# Mutating a minibinder against Methyltransferase-like 26

The target is Methyltransferase-like 26 from Xenopus tropicalis.

Target sequence: MLVAAAADRNKGPILEVLQQYVDPAAPKVRALEVASGTGQHCAHFAQALPNLHLVPSELDPHSRQSISAYISHWSLSNVEQPRTLDSSKSWETWGFSPNSLHLIICINMIHITEPSCTQGLFKGAGHLLMPGGVLFTYGPYSVNGILTPQSNVDFNISLKRRNPAWGIWDTSDLQNLATTCGMSLERMVDMPANNKCLIFRKK

Starting binder sequence: SADEKMLEFLEELFSMNREERKRFVRENADFLFEYADEKGYDYLFQLLESADSESISTGKLFNWFFEEIEEALERILRRLRQ

Predicted structure:
Amino acid sequence: MLVAAAADRNKGPILEVLQQYVDPAAPKVRALEVASGTGQHCAHFAQALPNLHLVPSELDPHSRQSISAYISHWSLSNVEQPRTLDSSKSWETWGFSPNSLHLIICINMIHITEPSCTQGLFKGAGHLLMPGGVLFTYGPYSVNGILTPQSNVDFNISLKRRNPAWGIWDTSDLQNLATTCGMSLERMVDMPANNKCLIFRKK
Amino acid sequence: SADEKMLEFLEELFSMNREERKRFVRENADFLFEYADEKGYDYLFQLLESADSESISTGKLFNWFFEEIEEALERILRRLRQ
Repeated sequence: MLVAAAADRNKGPILEVLQQYVDPAAPKVRALEVASGTGQHCAHFAQALPNLHLVPSELDPHSRQSISAYISHWSLSNVEQPRTLDSSKSWETWGFSPNSLHLIICINMIHITEPSCTQGLFKGAGHLLMPGGVLFTYGPYSVNGILTPQSNVDFNISLKRRNPAWGIWDTSDLQNLATTCGMSLERMVDMPANNKCLIFRKK
Repeated sequence: SADEKMLEFLEELFSMNREERKRFVRENADFLFEYADEKGYDYLFQLLESADSESISTGKLFNWFFEEIEEALERILRRLRQ
């Protein structure tokens, strides 16, 4: 089992927001997590929310091995084995039926990936979520063309220095992308460490 | 004090070679997160969050951002020595 200290620090705050989108009266809420990393988030969410049925995913095989170890260690009956998923590939390859998911979760991917991964995430969410379903994202974002605070400005410079295709996305650009995919940005929640949760709703 | 502990950490860190530094930073990630949060070093916090979010066995994101982490820590060291 792999341990990221960042995931331990942010899993609680993220769950507090996420749980608002998991109806406790629903018998089953089906979710896909894209870029699940070590598996710490999906394990934490599954333990806290018994009616949440999660499919974790990762492109990296070592990460998938860690996710499987968390499932085994905690005996998580509401988490499937991790899938190999590249969000830049066509959503038809992800292994889900259209309009079949209540929730898609993506934590800390959007700013540190090729734009095609983000575009594919939103396109996949538009097809795979049922009407009224939610795409839930977490990370740093700029708002209406303004990136704050200075530490996020500096971080964005570091991202682009490492890969010019990476960077902090603006909420207006994500709203526009969501609109082309049949979704709208419903809510922005300020989070610790100058991050945000963004909530996109499928019509 | 938090600054005295950080100064001791940084002096030890920068006495090491590069591979030892990488290991030392990883082993002390919780301490570094706590210091960055307490003192408001938000950039260092964000670098650590991104670097530590990847699988330890691949270390890909950590290695990509280690130069930036090292530069941020060196600036803190210079400040603490003033």

All structures and outcomes here are computed predictions, and none has been tested by experiment.

1. Problem: Does the binder mutation E68P cost us anything in binding? Solution: Probably yes, in the prediction. The binder's E68, in helix 4, forms salt bridges with target R161 and R162, whereas P68 makes no lasting contact and the pose shifts. Proline removes the negative charge and tends to disrupt helices, and either effect could matter. We keep the starting design.

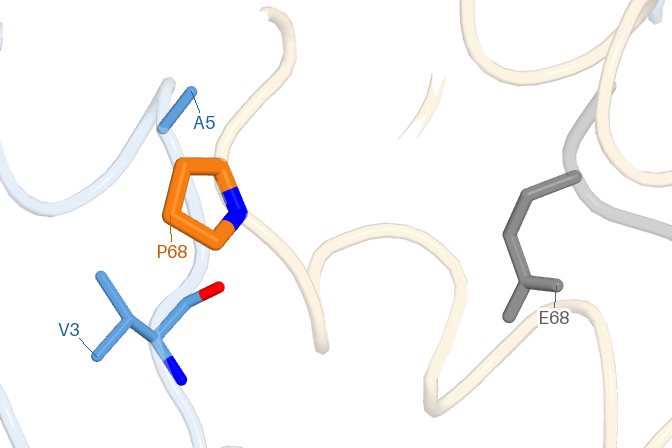
Close-up of E68P with the old binder laid onto the new pose, showing the old side chain in gray, the new one in orange and target V3 and A5 in blue. Here and below, any dashes link polar atoms that lie close in one sampled model; some don't hold up in repeat predictions, and the text doesn't count them.

2. Problem: True or false: F33Y, E49D and W64M together strengthen binding. Solution: False; predicted binding is essentially unchanged. Binder Y33 and M64 keep their predecessors' contacts. In helix 3, the shorter D49 loses hydrogen bonds to target N10, Y138 and N195, while binder Q46 gains bonds to target S151 and the A193 backbone. Gains may offset losses, and the mutant is set aside.

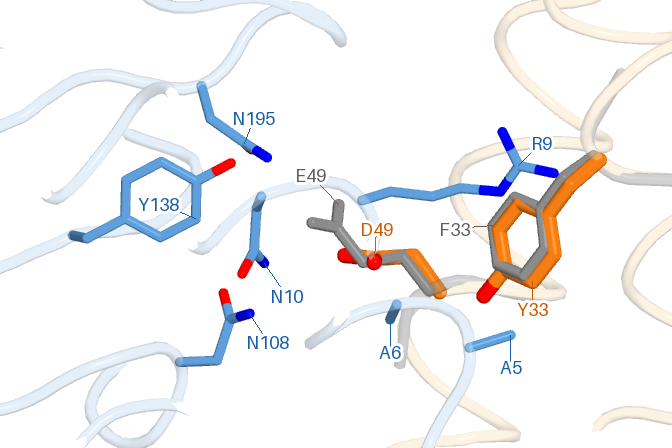
E49D and F33Y with target A5, A6, R9, N10, N108, Y138 and N195.

3. Problem: How does the mutant with E27N and F33Y stack up against the best design so far? Solution: Probably behind it in predicted binding. In binder helix 2, position 27 has no stable target contact before or after, and Y33 still rests against target A5, A6 and R9. Elsewhere, binder E49 loses its hydrogen bond to target N10, but the mutated residues' own contacts do not explain the result. Neither mutation is kept.

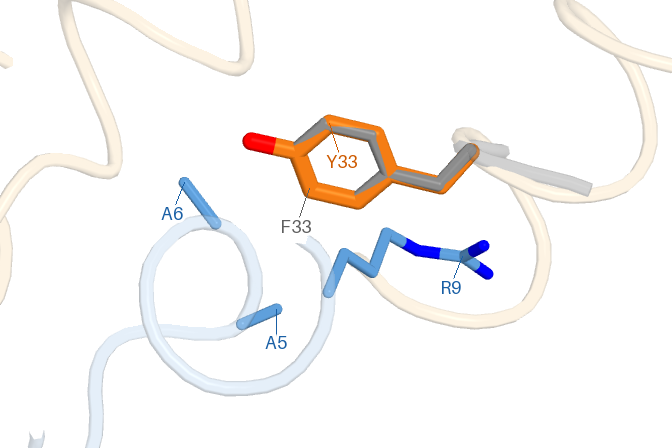
F33Y with target A5, A6 and R9.

4. Problem: Is the mutant with S50K, S53I and E71W predicted to bind more strongly? Solution: No, it appears to bind far more weakly and cannot be placed reliably on the target. Beforehand, binder S50 sits against target F155, while binder S53 and E71 only graze target A4 and R161, respectively. All three replacements add bulk, so crowding is plausible, but none can be singled out. The starting design stays.

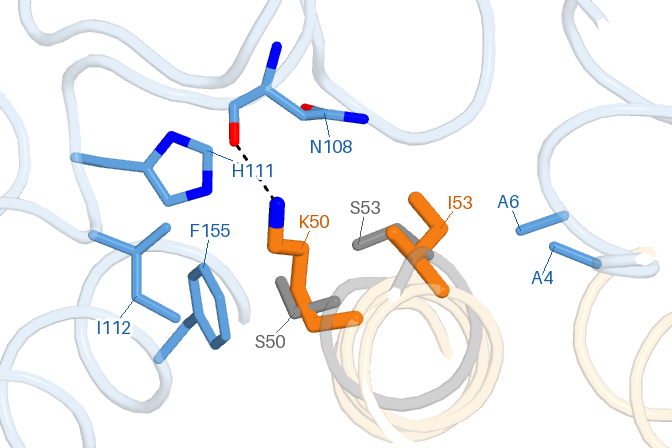
S50K and S53I with target A4, A6, N108, H111, I112 and F155.

5. Problem: Do F33Y and D52E make the binder–target association less stable? Solution: No, predicted stability is about the same. Like D52, binder E52 lies against target A4 and A5 and hydrogen-bonds to the backbone of A5 and A6. Binder Y33 also preserves the old packing. Either acid length seems able to reach this stretch of backbone, but we carry neither mutation forward.

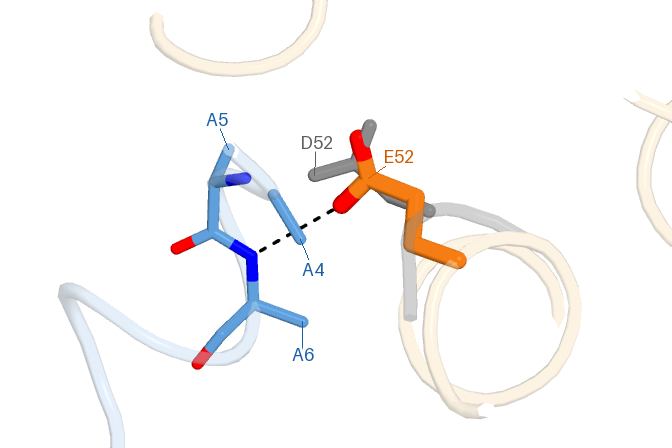
D52E with target A4, A5 and A6.

6. Problem: Could D30S, E34D and L61V boost affinity for the target? Solution: Yes, predicted binding improves. In binder helix 2, S30 gives up the backbone hydrogen bond that D30 makes with target R9, but D34 forms a salt bridge with that arginine, which E34 only brushes. In helix 4, V61 retains the contact with target I112. The new charge pair may help, though no mutation is tested alone. This becomes the best design so far.

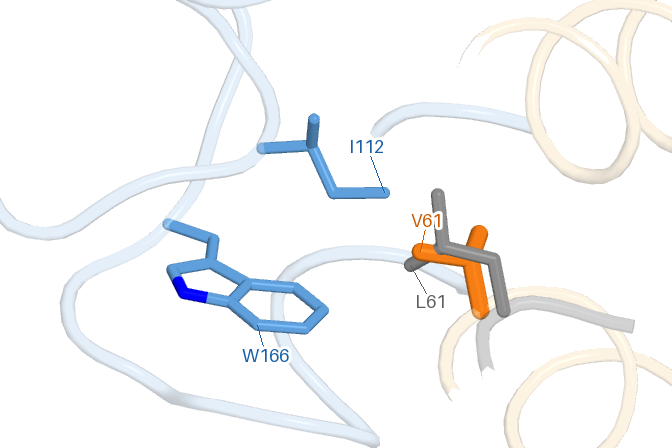
L61V with target I112 and W166.

7. Problem: Do F33L, S50T and F65L cost us anything in binding? Solution: No cost; predicted binding holds. Binder L33 still covers target A5, A6 and R9, and binder T50 adds a hydrogen bond to target H111. Binder L65 only skims target I112, L159 and R162, where F65 packs closely. Neither aromatic ring seems essential in this combination. With no clear gain, the mutant is not adopted.

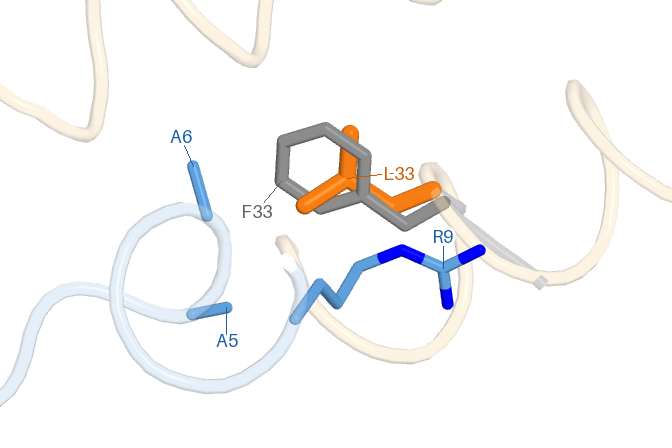
F33L with target A5, A6 and R9.

8. Problem: True or false: A29S, D42T and F65V strengthen binding. Solution: False; predicted binding gets far weaker, and no dependable pose emerges. Binder A29 and D42 have only marginal contacts beforehand, whereas F65 lies against target I112, S158, L159 and R162. Valine may be too short for that patch, and both valine and threonine branch near the backbone, which suits helices poorly. The causes cannot be separated, and all three mutations are dropped.

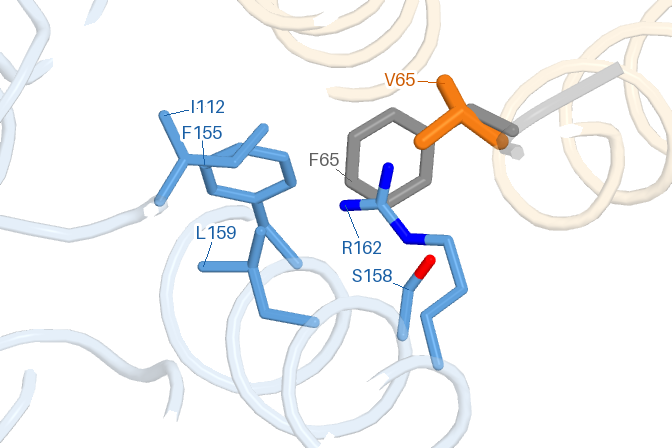
F65V with target I112, F155, S158, L159 and R162.

9. Problem: How does the mutant with F33L, D42T and F65D compare with the best design so far? Solution: Far behind it in predicted binding, with no trustworthy placement. F33L is tolerated in mutant 7, which turns suspicion toward the others. Binder D65 would put a charge beside the hydrophobic target residues I112 and L159. However, D42T also appears in mutant 8 and could contribute to both losses. Nothing is kept.

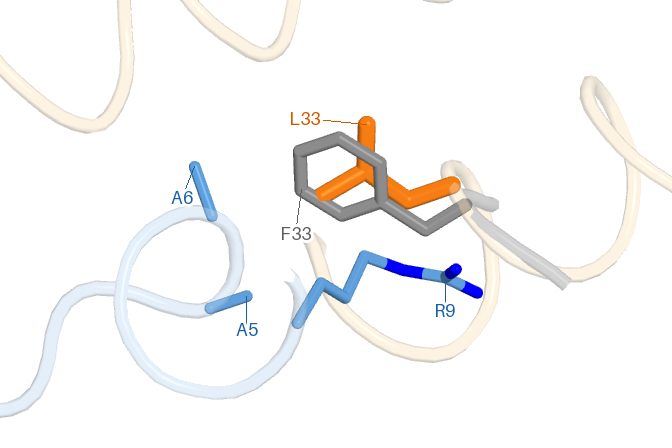
F33L with target A5, A6 and R9.

10. Problem: Is the mutant with A29I and E68Y predicted to bind more strongly? Solution: No, it appears to bind more weakly. Binder position 29 stays at the fringe, near target A5. Binder Y68 leans on target S158 and R161, but the salt bridges to R161 and R162 are gone. Together with mutant 1, this suggests that these arginines favor an acidic partner. We discard the pair.

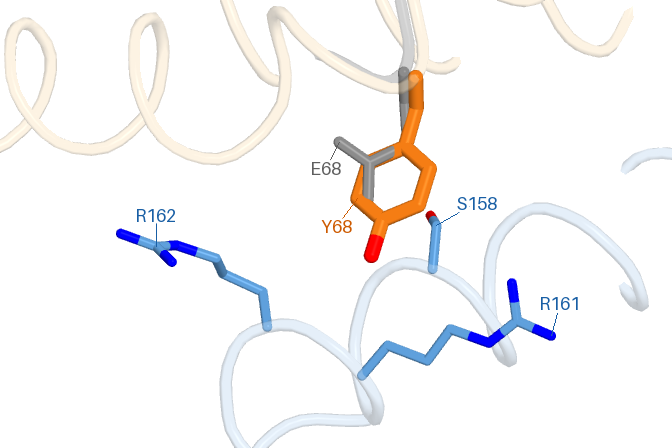
E68Y with target S158, R161 and R162.

11. Problem: Does W64M make the association less stable? Solution: No, the modelled association becomes more stable. Binder W64 rests on target R162 and W166, with a backbone hydrogen bond to R162; M64 instead settles against target I112 and W166. Flexible methionine may fit this hydrophobic surface better than a rigid ring. The gain comes despite lost hydrogen bonds to target N10 and N195, and the different surrounding sequence may mask it in mutant 2. W64M is carried forward.

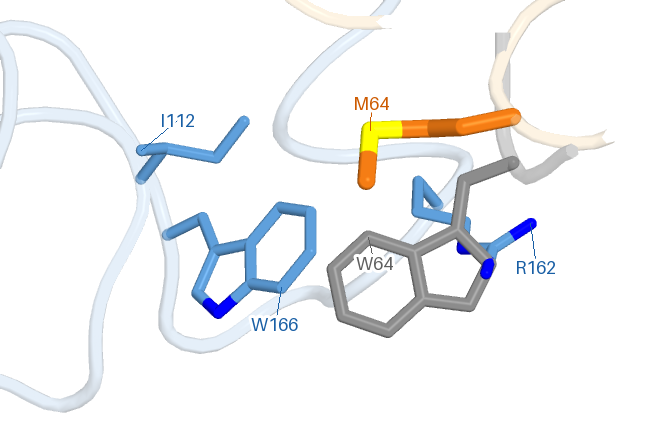
W64M with target I112, R162 and W166.

12. Problem: Could Y43L and D52F boost affinity? Solution: No, they are predicted to reduce it. Binder L43 keeps contact with target D154 and F155, but loses the packing with S151 and the hydrogen bond to S158. Binder F52 cannot reproduce the aspartate's hydrogen bond to the target A5 backbone and hardly engages the surface. Both mutations remove a polar group with a partner, so either may be responsible. Neither is retained.

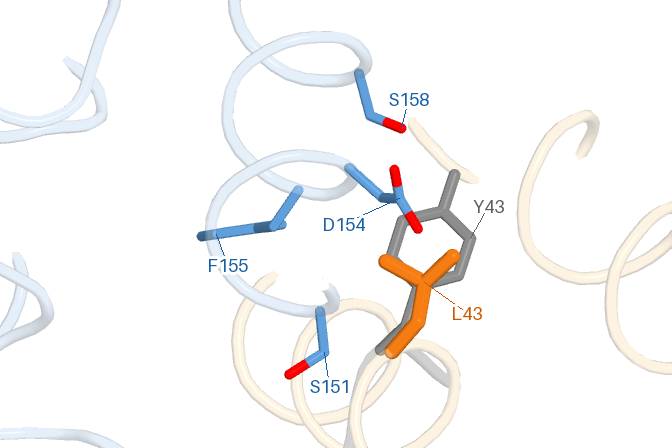
Y43L with target S151, D154, F155 and S158.

13. Problem: Do D37E and F65L cost us anything in binding? Solution: No, they bring a large predicted gain. Binder E37 maintains the salt bridge to target R9, while binder L65 keeps target L159 but gives up S158 and R162. Elsewhere, binder Q46 gains hydrogen bonds to target N195 and the A193 backbone, and binder L47 meets target F155. Helix 3 may therefore seat better, although the credit cannot be divided between the mutations. Both enter the best design so far.

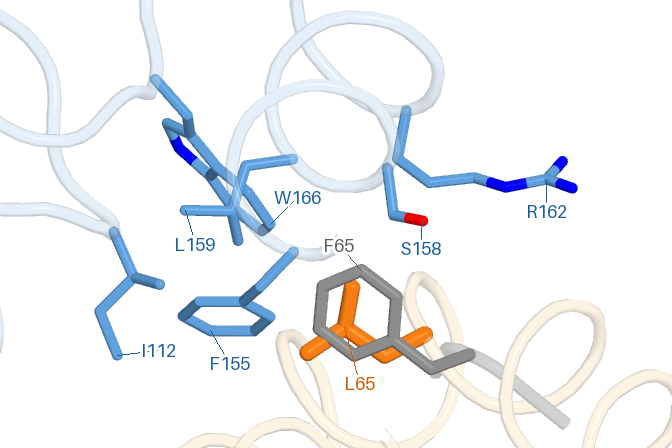
F65L with target I112, F155, S158, L159, R162 and W166.

14. Problem: True or false: Y43D, E49L and V61F strengthen binding. Solution: False; predicted binding is far weaker, and the pose becomes uncertain. Binder E49 hydrogen-bonds to target N10, N108, Y138 and N195, which a leucine side chain cannot do. Binder D43 would bring a like charge near target D154, and binder F61 might crowd target I112 and W166. Any of these could contribute, and the mutant is rejected.

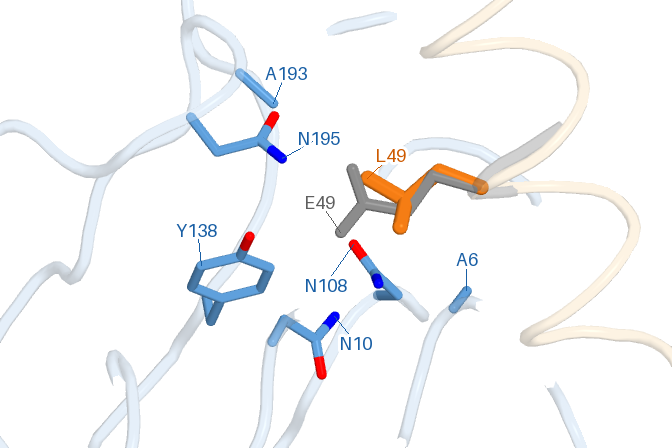
E49L with target A6, N10, N108, Y138, A193 and N195.

15. Problem: How does E68P, made in the present background, stack up against the best design so far? Solution: Far behind it in predicted binding, with no reliable pose. Here binder E68 hydrogen-bonds to target S158 as well as pairing with R161 and R162. Proline can supply none of these bonds and lacks the amide hydrogen that a helix needs, so lost contacts and distortion may both count. E68 stays.

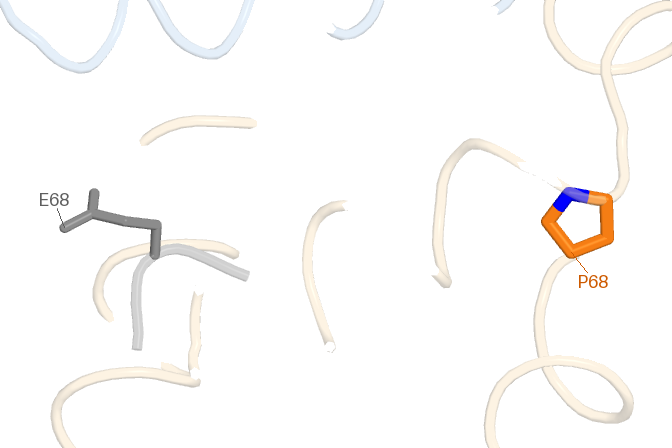
E68P with the old binder laid onto the new pose.

16. Problem: Is the mutant with S30D and Q46N predicted to bind more strongly? Solution: No, it appears to bind more weakly. Binder position 30 remains peripheral. Binder N46 still reaches target N152 and F155 but loses the hydrogen bonds to N195 and the A193 backbone. Asparagine offers glutamine's amide on a shorter arm, so inadequate reach is a reasonable inference, though S30D may contribute. We keep neither.

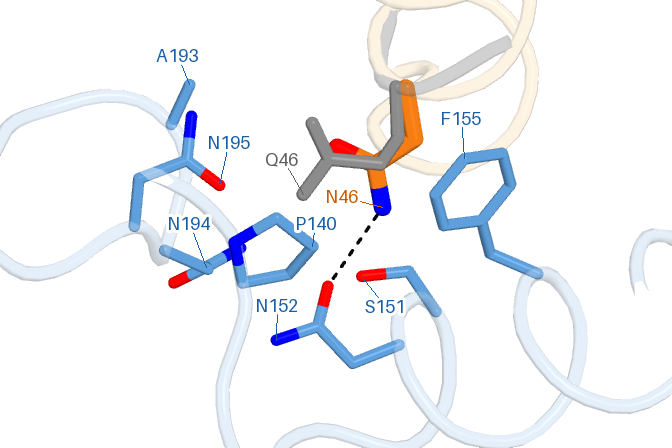
Q46N with target residues including N152, F155, A193 and N195.

17. Problem: Does S57T make the association less stable? Solution: No, computed stability is about the same. In the binder loop between helices 3 and 4, T57 preserves the hydrogen bond to target D60 and the packing against H62, presumably because it retains a small side chain with a hydroxyl. An added contact with target L2 brings no clear benefit, so S57 remains.

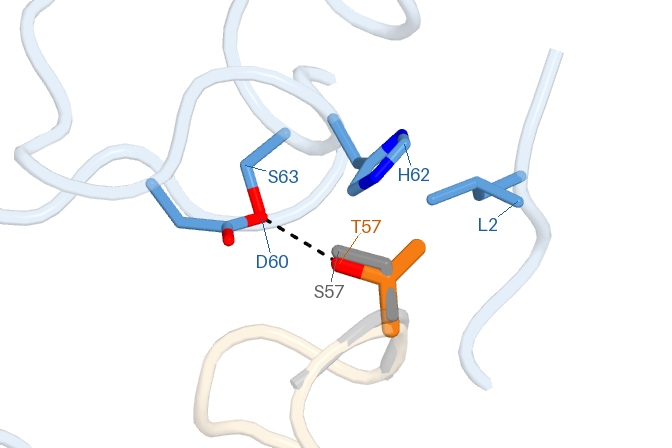
S57T with target L2, D60, H62 and S63.

18. Problem: Could E37W and Q46V boost affinity? Solution: No, predicted binding falls sharply. Binder W37 trades the salt bridge with target R9 for packing against R9 and A193. Binder V46 still touches target F155 but forfeits the hydrogen bonds to N152, N195 and the A193 backbone. Nonpolar contact seems a poor substitute for these polar interactions taken together. Both mutations are left out.

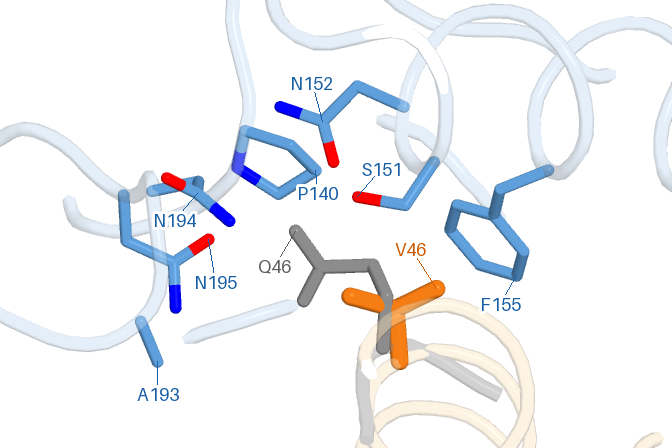
Q46V with target residues including N152, F155, A193 and N195.

The best design overall is mutant 13, which carries D30S, E34D, D37E, L61V, M64 in place of W64, and F65L. It is predicted to bind far better than the starting design, and its interface is modelled with confidence.

Final binder sequence: SADEKMLEFLEELFSMNREERKRFVRENASFLFDYAEEKGYDYLFQLLESADSESISTGKVFNMLFEEIEEALERILRRLRQ

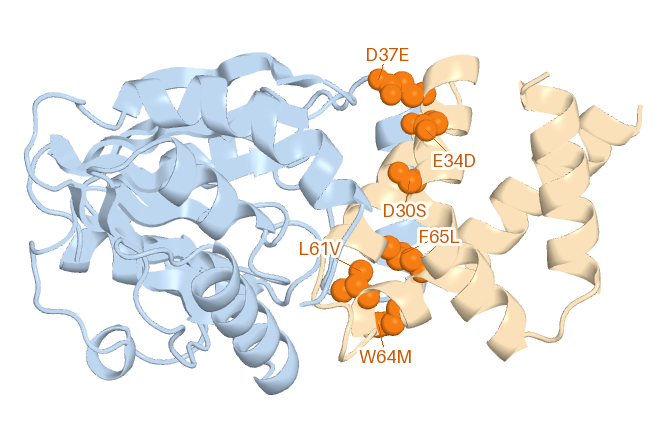
The whole final complex, with the target in pale blue, the binder in pale orange and side chains that differ from the start as orange spheres.

The predictions favor a binder that meets this target's arginines with acids. In helix 2, D34 and E37 pair with target R9. In helix 4, E68 bridges target R161 and R162, supported by binder E67 and E71.

Along binder helix 3, they favor polar side chains with enough reach: Y43 for target S158, Q46 for target N152, N195 and the A193 backbone, and E49 for target N10, N108, Y138 and N195, although D49 is tolerated in one combination. An acid at binder position 52 suits the backbone of target A5 and A6. Binder Y43, Q46, L47 and a small residue at 50 gather around target F155, and serine or threonine at loop position 57 serves target D60.

For hydrophobic packing, they favor moderate size in helix 4: binder V61, M64 and L65 against the target surface formed by I112, L159 and W166. Binder position 33 is more permissive, with phenylalanine, tyrosine and leucine all covering target A5, A6 and R9.

The clearest thing to avoid is proline at binder position 68. Mutants with several changes also argue, less directly, against tyrosine at 68, shortening Y43 or Q46, hydrophobic replacements for the acids at 37, 49 and 52, bulky residues at 50 and 61, threonine at 42, and valine or aspartate at 65.